# Reading an antibody interface with a bacterial ribosomal subunit interface protein

Target, a bacterial ribosomal subunit interface protein: MRWQMMFDRVATTGDIKEKFAKKFAGLETYLGRMKDKIGVGFVTLSRGERWGYKVKTMMRLPGKEIVAEGKSETLLSAMDETYNKVSREIRQYLERIREKRKR

Starting antibody Fv, numbered sequentially along each chain: VH: EVQLVESGGGLVQPGGSLRLSCAASGFTLSTNYIHWVRQAPGKGLEWVAYINSSMSVSSYADSVKGRFTISADTSKNTAYLQMNSLRAEDTAVYYCARAMPPGYLSPFEIQQNNFDYWGQGTLVTVSS VL: DIQMTQSPSSLSASVGDRVTITCRASQSISSALAWYQQKPGKAPKLLIYSASSLQSGVPSRFSGSRSGTDFTLTISSLQPEDFATYYCQQALTRPVTFGQGTKVEIK

In silico complex, binder last:
Amino acid sequence: MRWQMMFDRVATTGDIKEKFAKKFAGLETYLGRMKDKIGVGFVTLSRGERWGYKVKTMMRLPGKEIVAEGKSETLLSAMDETYNKVSREIRQYLERIREKRKR
Amino acid sequence: EVQLVESGGGLVQPGGSLRLSCAASGFTLSTNYIHWVRQAPGKGLEWVAYINSSMSVSSYADSVKGRFTISADTSKNTAYLQMNSLRAEDTAVYYCARAMPPGYLSPFEIQQNNFDYWGQGTLVTVSS
Amino acid sequence: DIQMTQSPSSLSASVGDRVTITCRASQSISSALAWYQQKPGKAPKLLIYSASSLQSGVPSRFSGSRSGTDFTLTISSLQPEDFATYYCQQALTRPVTFGQGTKVEIK
């Protein structure tokens, strides 16, 4: 899987890329061979409208677009939130595909 | 080969509207970050807006927020800049540009805002 | 927002001279800095990205360097075709911001 990270009104230069890469690498566990059918995923790091940070994630699966957001006082906590939402959407998608094939 | 071609510029009165087009070829526009950058006559470069239609994200410079709208038509591989409530200070050459895609040396890359391809620009003149 | 302060605003130099243009970011941008060349009536052309990486097709007389938030574009031996205006740009975050430009005139 391939990801692009983009910053919008956030100017962090630490090890944020490595931390996001490590976290999002875990998505391959859920996808198995499906990961070879996925184009580039996108992650946008921005400031929240009134407080904190927002992390928006988008990826396309065959026949499904997953979009999720996390919002928190820190970028890493917002990352965890969006990761958890994306992971849940992936698992639900795969379960629907398995049920569709049985039918 | 990668190309970007702007069109739709012209002379317009203050308060008027124009729609600029940025036709892309040689790459898929919808999965890239497309920007508008303008340059007033004899002046420097000013960033205006960006879109990535696959992410359903866009953002605007404060000077144009609320007046300009960026959009894309994936079937035509074209981005648009709708400019409303035009002012004299909007007079400029408007360029569209592509943010350089990352090399993907690793599975997770930062998309920087380096513009590797630019159109030749389209002139917008706002004058009464 | 990140301001980019570029100097000088203009300079005159002879063919063969070493030319140095500087750009300072108002806060850390790591190496996320691009340099552009623009000739009259033309779109900007990317020269350097990531502070020091030379874009494909750009002559090796162009180089970039970083020291903290200070960035330098160097032309090691100025050529007649290098008459242009040069811009730095922080490439880290939005809004995207440019330096004010440096006009290079050949004597």

All structures and effects on binding described here come from computation, not experiment.

## Heavy-chain CDR3 and light-chain CDR3

Problem: What would you expect heavy-chain Y104H to do to binding, if anything?

Solution: Probably nothing; predicted binding matches that of the parent, the best design so far. Tyr104 lies against target Arg2, Gln4 and Val40 and hydrogen-bonds to Gln4, whereas histidine makes no lasting contact. The contacts do not explain why this loss is tolerated. Tyrosine stays.

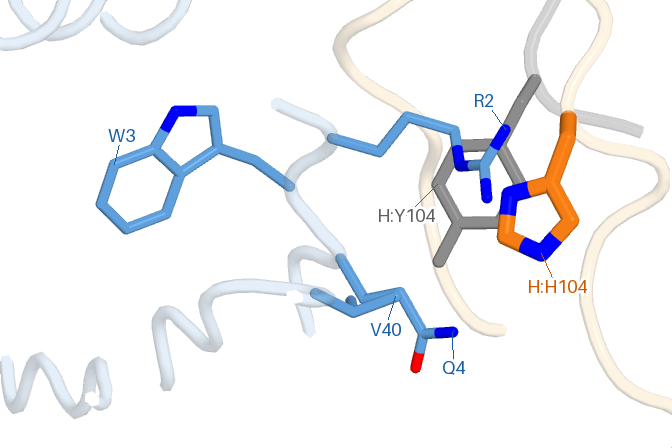
Heavy-chain Y104H beside target Arg2, Trp3, Gln4 and Val40, with the old side chain gray, the new one orange and target residues blue. In every panel, a dashed line is a polar contact in that particular model; the text counts only contacts that most of the models share.

Problem: Where does the light-chain P95I mutant land relative to the parent in predicted binding?

Solution: Far below it. Pro95 only grazes target Arg9, yet the isoleucine mutant cannot be placed reliably on the target. Proline's ring may shape the loop so that neighboring light-chain Thr93 and Arg94 can hydrogen-bond to the target backbone. Proline stays.

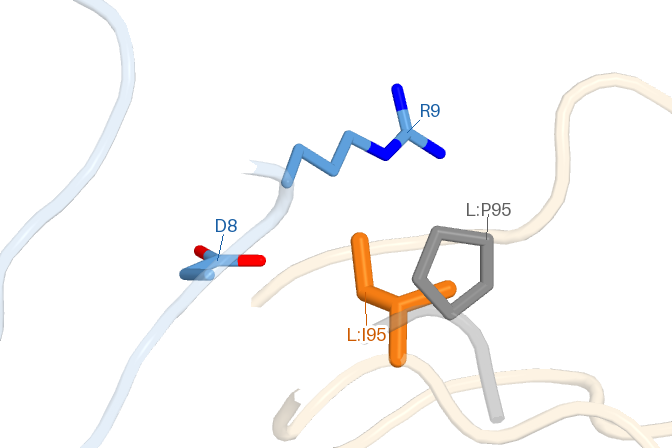
Light-chain P95I near target Asp8 and Arg9.

## Heavy-chain CDR2

Problem: Does heavy-chain S56T weaken the modelled interaction with the target?

Solution: Yes, severely. Ser56 makes a backbone hydrogen bond with target Lys56, while the threonine mutant has no dependable binding arrangement. Threonine branches right beside the backbone, which might disturb the loop's shape. Serine stays.

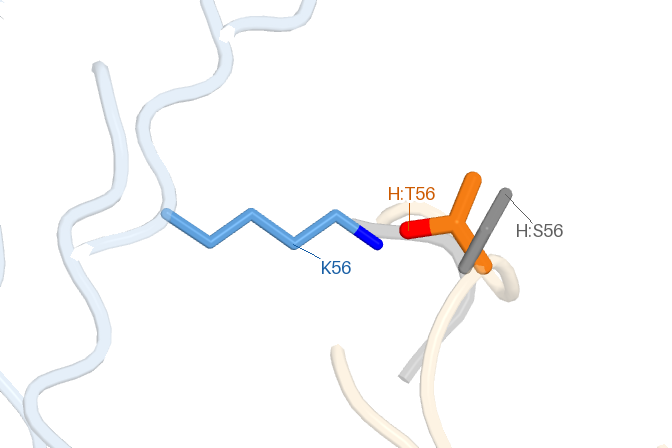
Heavy-chain S56T, overlaid on the parent's pose, with target Lys56.

Problem: Is heavy-chain S54D predicted to strengthen or weaken binding?

Solution: It is predicted to weaken it greatly. Ser54 sits at the fringe of target Met58, Arg60 and Glu65, and with aspartate no convincing complex emerges. A negative charge may be unwelcome beside the oily methionine and acidic glutamate, despite the nearby arginine. The replacement is dropped.

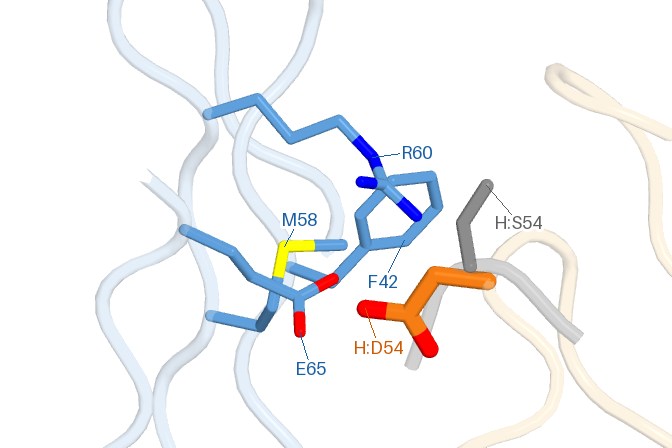
Heavy-chain S54D, overlaid on the parent's pose, with target Phe42, Met58, Arg60 and Glu65.

Problem: What effect on binding would you expect from heavy-chain S54V?

Solution: It probably strengthens it, according to the prediction. Where serine skims the surface, valine settles against target Phe42 and Met58. Covering this hydrophobic patch plausibly outweighs the loss of hydrogen bonds from heavy-chain Tyr50 to target Asp8 and from heavy-chain Ser56 to target Lys56. Light-chain Arg94 also gains a salt bridge to target Asp8. This mutant becomes the parent.

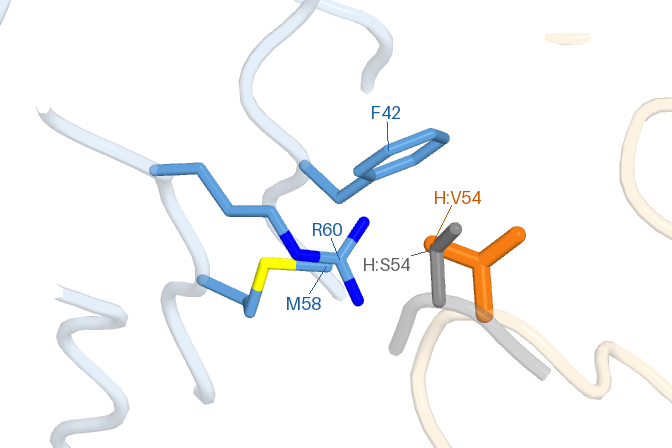
Heavy-chain S54V with target Phe42, Met58 and Arg60.

## Along heavy-chain CDR3

Problem: How does the heavy-chain M100R mutant compare with the parent in predicted binding?

Solution: It lands above it. Neither methionine nor arginine touches the target consistently, so direct contacts offer no explanation. The effect may be indirect, since heavy-chain Tyr33 now meets target Met6 and heavy-chain Met55 meets target Thr57. Arg100 joins Val54 in the parent.

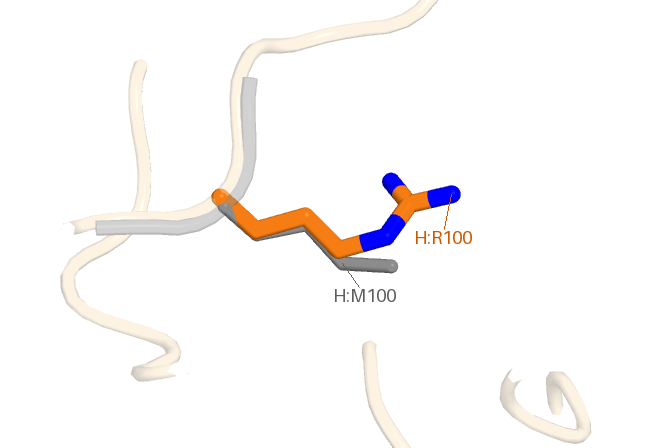
Heavy-chain M100R, with no target residue near enough to be drawn.

Problem: Does heavy-chain Y104D weaken the predicted interaction?

Solution: Yes, it does. In this parent, Tyr104 rests against target Arg2 and Val40 and hydrogen-bonds to Gln4. Aspartate keeps none of this and forms no salt bridge with Arg2, perhaps because it is too short. Heavy-chain Val54 also loses touch with target Met58. Tyrosine stays.

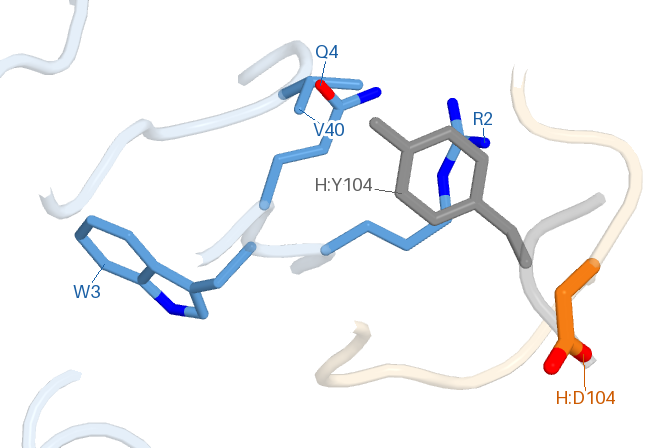
Heavy-chain Y104D with target Arg2, Trp3, Gln4 and Val40.

Problem: Is heavy-chain Y104K predicted to strengthen or weaken binding?

Solution: It is predicted to weaken it. Lysine only brushes target Arg2, which shares its positive charge, and gives up tyrosine's contacts with target Gln4 and Val40. Since both charges fare poorly here, the missing ring may matter more than the sign of the charge. The parent is unchanged.

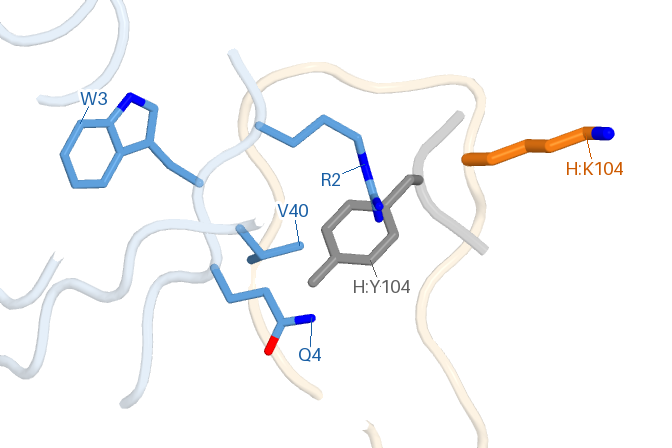
Heavy-chain Y104K with target Arg2, Trp3, Gln4 and Val40.

Problem: What would you expect heavy-chain Y104V to do to binding?

Solution: Probably weaken it, going by the model. Valine holds none of tyrosine's contacts with target Arg2, Gln4 or Val40, so hydrophobicity alone seems insufficient. Only histidine is tolerated as a replacement, which hints at a preference for a flat ring, though it too loses the contacts and is tested in an earlier parent. Tyr104 is kept.

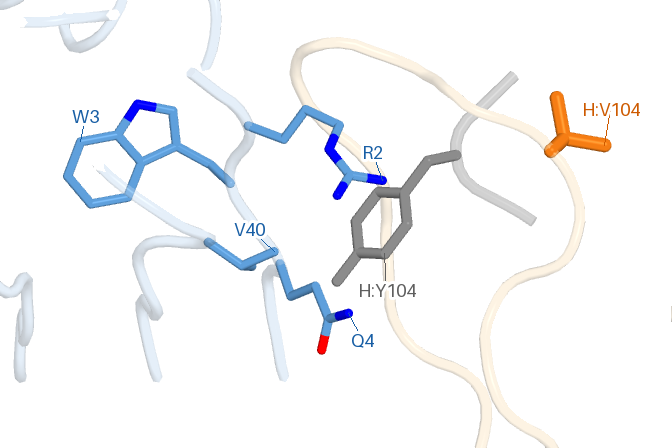
Heavy-chain Y104V with target Arg2, Trp3, Gln4 and Val40.

## Around the target's Gln4 to Thr12 stretch

Problem: Where does the light-chain P95W mutant land relative to the parent in predicted binding?

Solution: Far below it. Proline and tryptophan both lean on target Arg9, but in the mutant light-chain Arg94 comes close to that same arginine, bringing like charges together. Together with the isoleucine result, this suggests that the loop relies on proline's backbone constraint. Pro95 is kept.

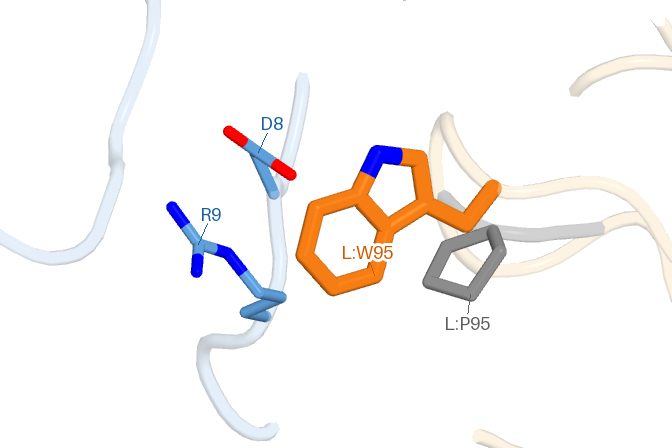
Light-chain P95W with target Asp8 and Arg9.

Problem: Does heavy-chain Q111W weaken the computed interaction?

Solution: Yes, by a wide margin. Gln111 hydrogen-bonds to target Gln4, lies against Gln4 and Met6, and pairs its backbone with that of Met5. Tryptophan keeps the backbone pairing and still touches Gln4, but loses the Gln4 hydrogen bond and the Met6 contact. Its rigid bulk probably fits poorly where a slim polar side chain sits well. Glutamine stays.

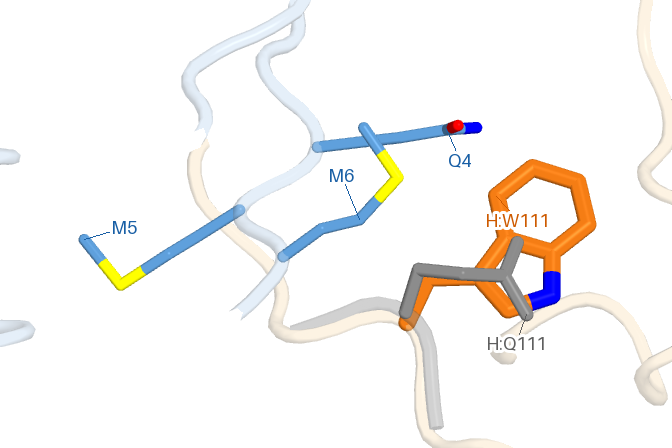
Heavy-chain Q111W with target Gln4, Met5 and Met6.

Problem: Is light-chain L92Q predicted to strengthen or weaken binding?

Solution: It is predicted to weaken it. Leucine nestles against target Phe7 and Ala11, while glutamine touches target Thr12 instead. A polar amide is likely a poorer partner for those nonpolar groups. Heavy-chain Val54 also slips off target Phe42 and Met58, and new contacts elsewhere apparently do not compensate. Leucine stays.

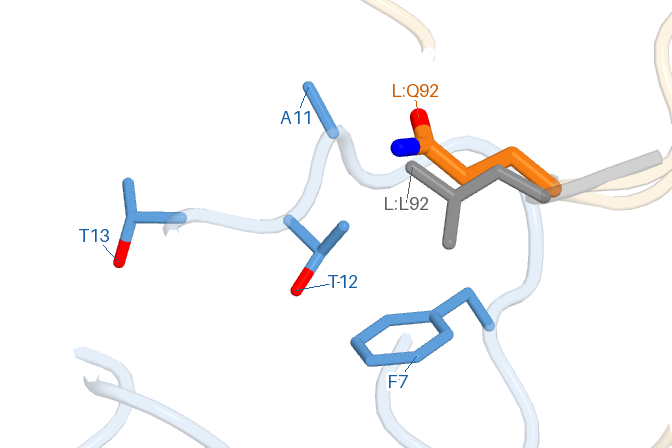
Light-chain L92Q with target Phe7, Ala11, Thr12 and Thr13.

## Heavy-chain CDR2 and light-chain CDR1

Problem: What, if anything, would you expect heavy-chain S56Y to do to binding?

Solution: Probably nothing; the prediction stays about level. In this parent Ser56 only skims target Lys56, while tyrosine reaches target Glu65, lying against it and forming a hydrogen bond. That bond may simply replace one with water. Tyrosine's fit also suggests that threonine's trouble in the earlier parent comes from branching rather than size. Serine stays.

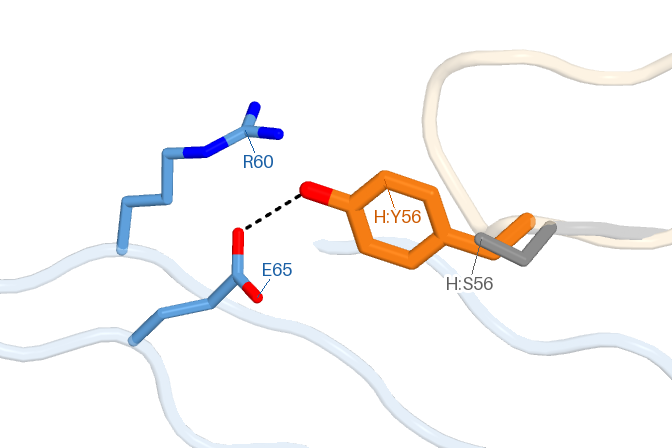
Heavy-chain S56Y with target Arg60 and Glu65.

Problem: Where does the light-chain S28T mutant stand against the parent in predicted binding?

Solution: On par. Serine hydrogen-bonds to target Thr13, whereas threonine has no persistent contact. A salt bridge between heavy-chain Asp62 and target Arg9 also disappears. Both polar links seem to contribute little, and the replacement is not carried forward.

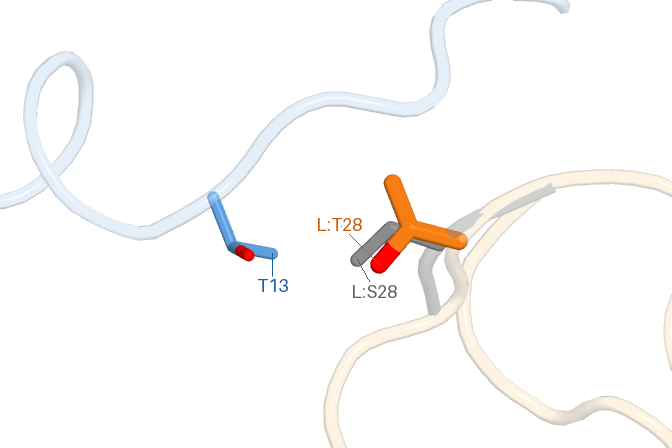
Light-chain S28T with target Thr13.

## The CDR3 loops around target Phe7

Problem: Does heavy-chain I110A weaken the modelled interaction?

Solution: Yes, sharply. Ile110 fits against target Met5, Phe7 and Lys17, where a strand meets a helix. Alanine scarcely reaches them and probably leaves a hydrophobic gap. Neighboring heavy-chain Gln111 also loses its hold on target Gln4. Isoleucine stays.

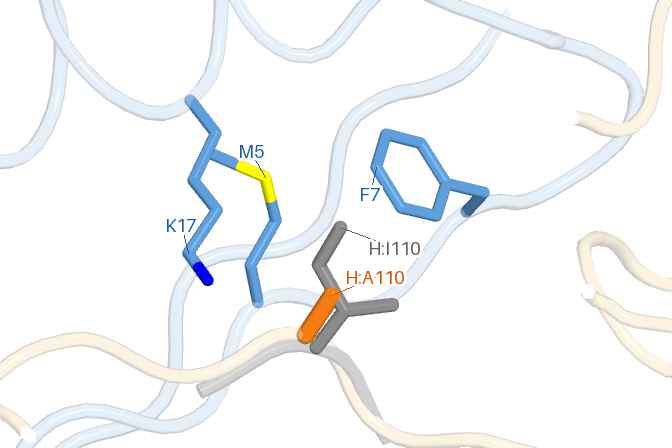
Heavy-chain I110A with target Met5, Phe7 and Lys17.

Problem: Is light-chain R94V predicted to strengthen or weaken binding?

Solution: It is predicted to strengthen it. Arg94 forms a salt bridge with target Asp8 and backbone hydrogen bonds with target Phe7 and Arg9. Valine gives up the salt bridge but keeps the backbone bonds, stays against Asp8 and adds contact with target Met6, which heavy-chain Tyr50 now meets too. Valine favors an extended backbone and removes a positive charge near target Arg9, and either could help. Val94 is carried forward.

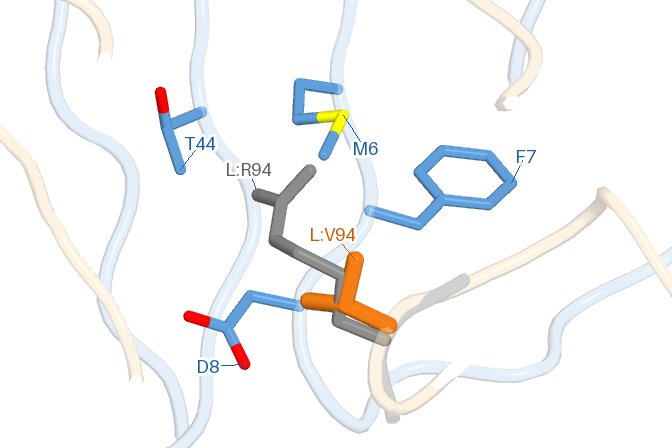
Light-chain R94V with target Met6, Phe7, Asp8 and Thr44.

## What this target wants from a binder

The best design combines heavy-chain S54V/M100R with light-chain R94V. Its interface is modelled with confidence, and its predicted binding is far better than that of the starting antibody.

Final sequence: VH: EVQLVESGGGLVQPGGSLRLSCAASGFTLSTNYIHWVRQAPGKGLEWVAYINSVMSVSSYADSVKGRFTISADTSKNTAYLQMNSLRAEDTAVYYCARARPPGYLSPFEIQQNNFDYWGQGTLVTVSS VL: DIQMTQSPSSLSASVGDRVTITCRASQSISSALAWYQQKPGKAPKLLIYSASSLQSGVPSRFSGSRSGTDFTLTISSLQPEDFATYYCQQALTVPVTFGQGTKVEIK

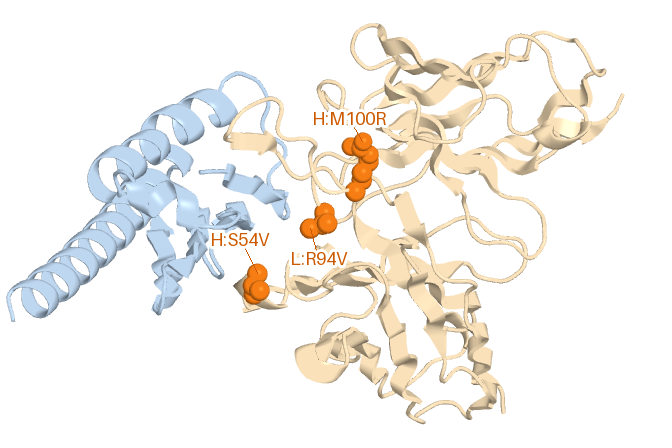
The final complex, with the target pale blue, the binder pale orange and side chains that differ from the start shown as orange spheres.

The predictions favor a binder that pairs its backbone with the target's Trp3 to Arg9 stretch. Heavy-chain Pro107, Glu109 and Gln111 do this at target Trp3 and Met5, and light-chain Thr93 and Val94 continue at target Phe7 and Arg9.

Around that pairing, they favor nonpolar side chains of the right size: heavy-chain Ile110 at target Phe7 and Lys17, light-chain Leu92 at target Phe7 and Ala11, light-chain Val94 at target Met6, and heavy-chain Val54 at target Phe42 and Met58. Heavy-chain Phe108 and Met55 also lie against hydrophobic target surfaces, though neither is tested by replacement.

In the heavy chain, the predictions also favor a slim polar residue at 111, an aromatic ring at 104 and, for unclear reasons, arginine at 100. Light-chain 95 does best as proline.

They argue against shrinking heavy-chain Ile110, making light-chain Leu92 polar, or putting tryptophan at heavy-chain 111. They likewise disfavor aspartate at heavy-chain 54, threonine at heavy-chain 56, and a charged residue or valine at heavy-chain 104. Gaining or losing a hydrogen bond at the rim, as with target Glu65 or Thr13, makes little predicted difference.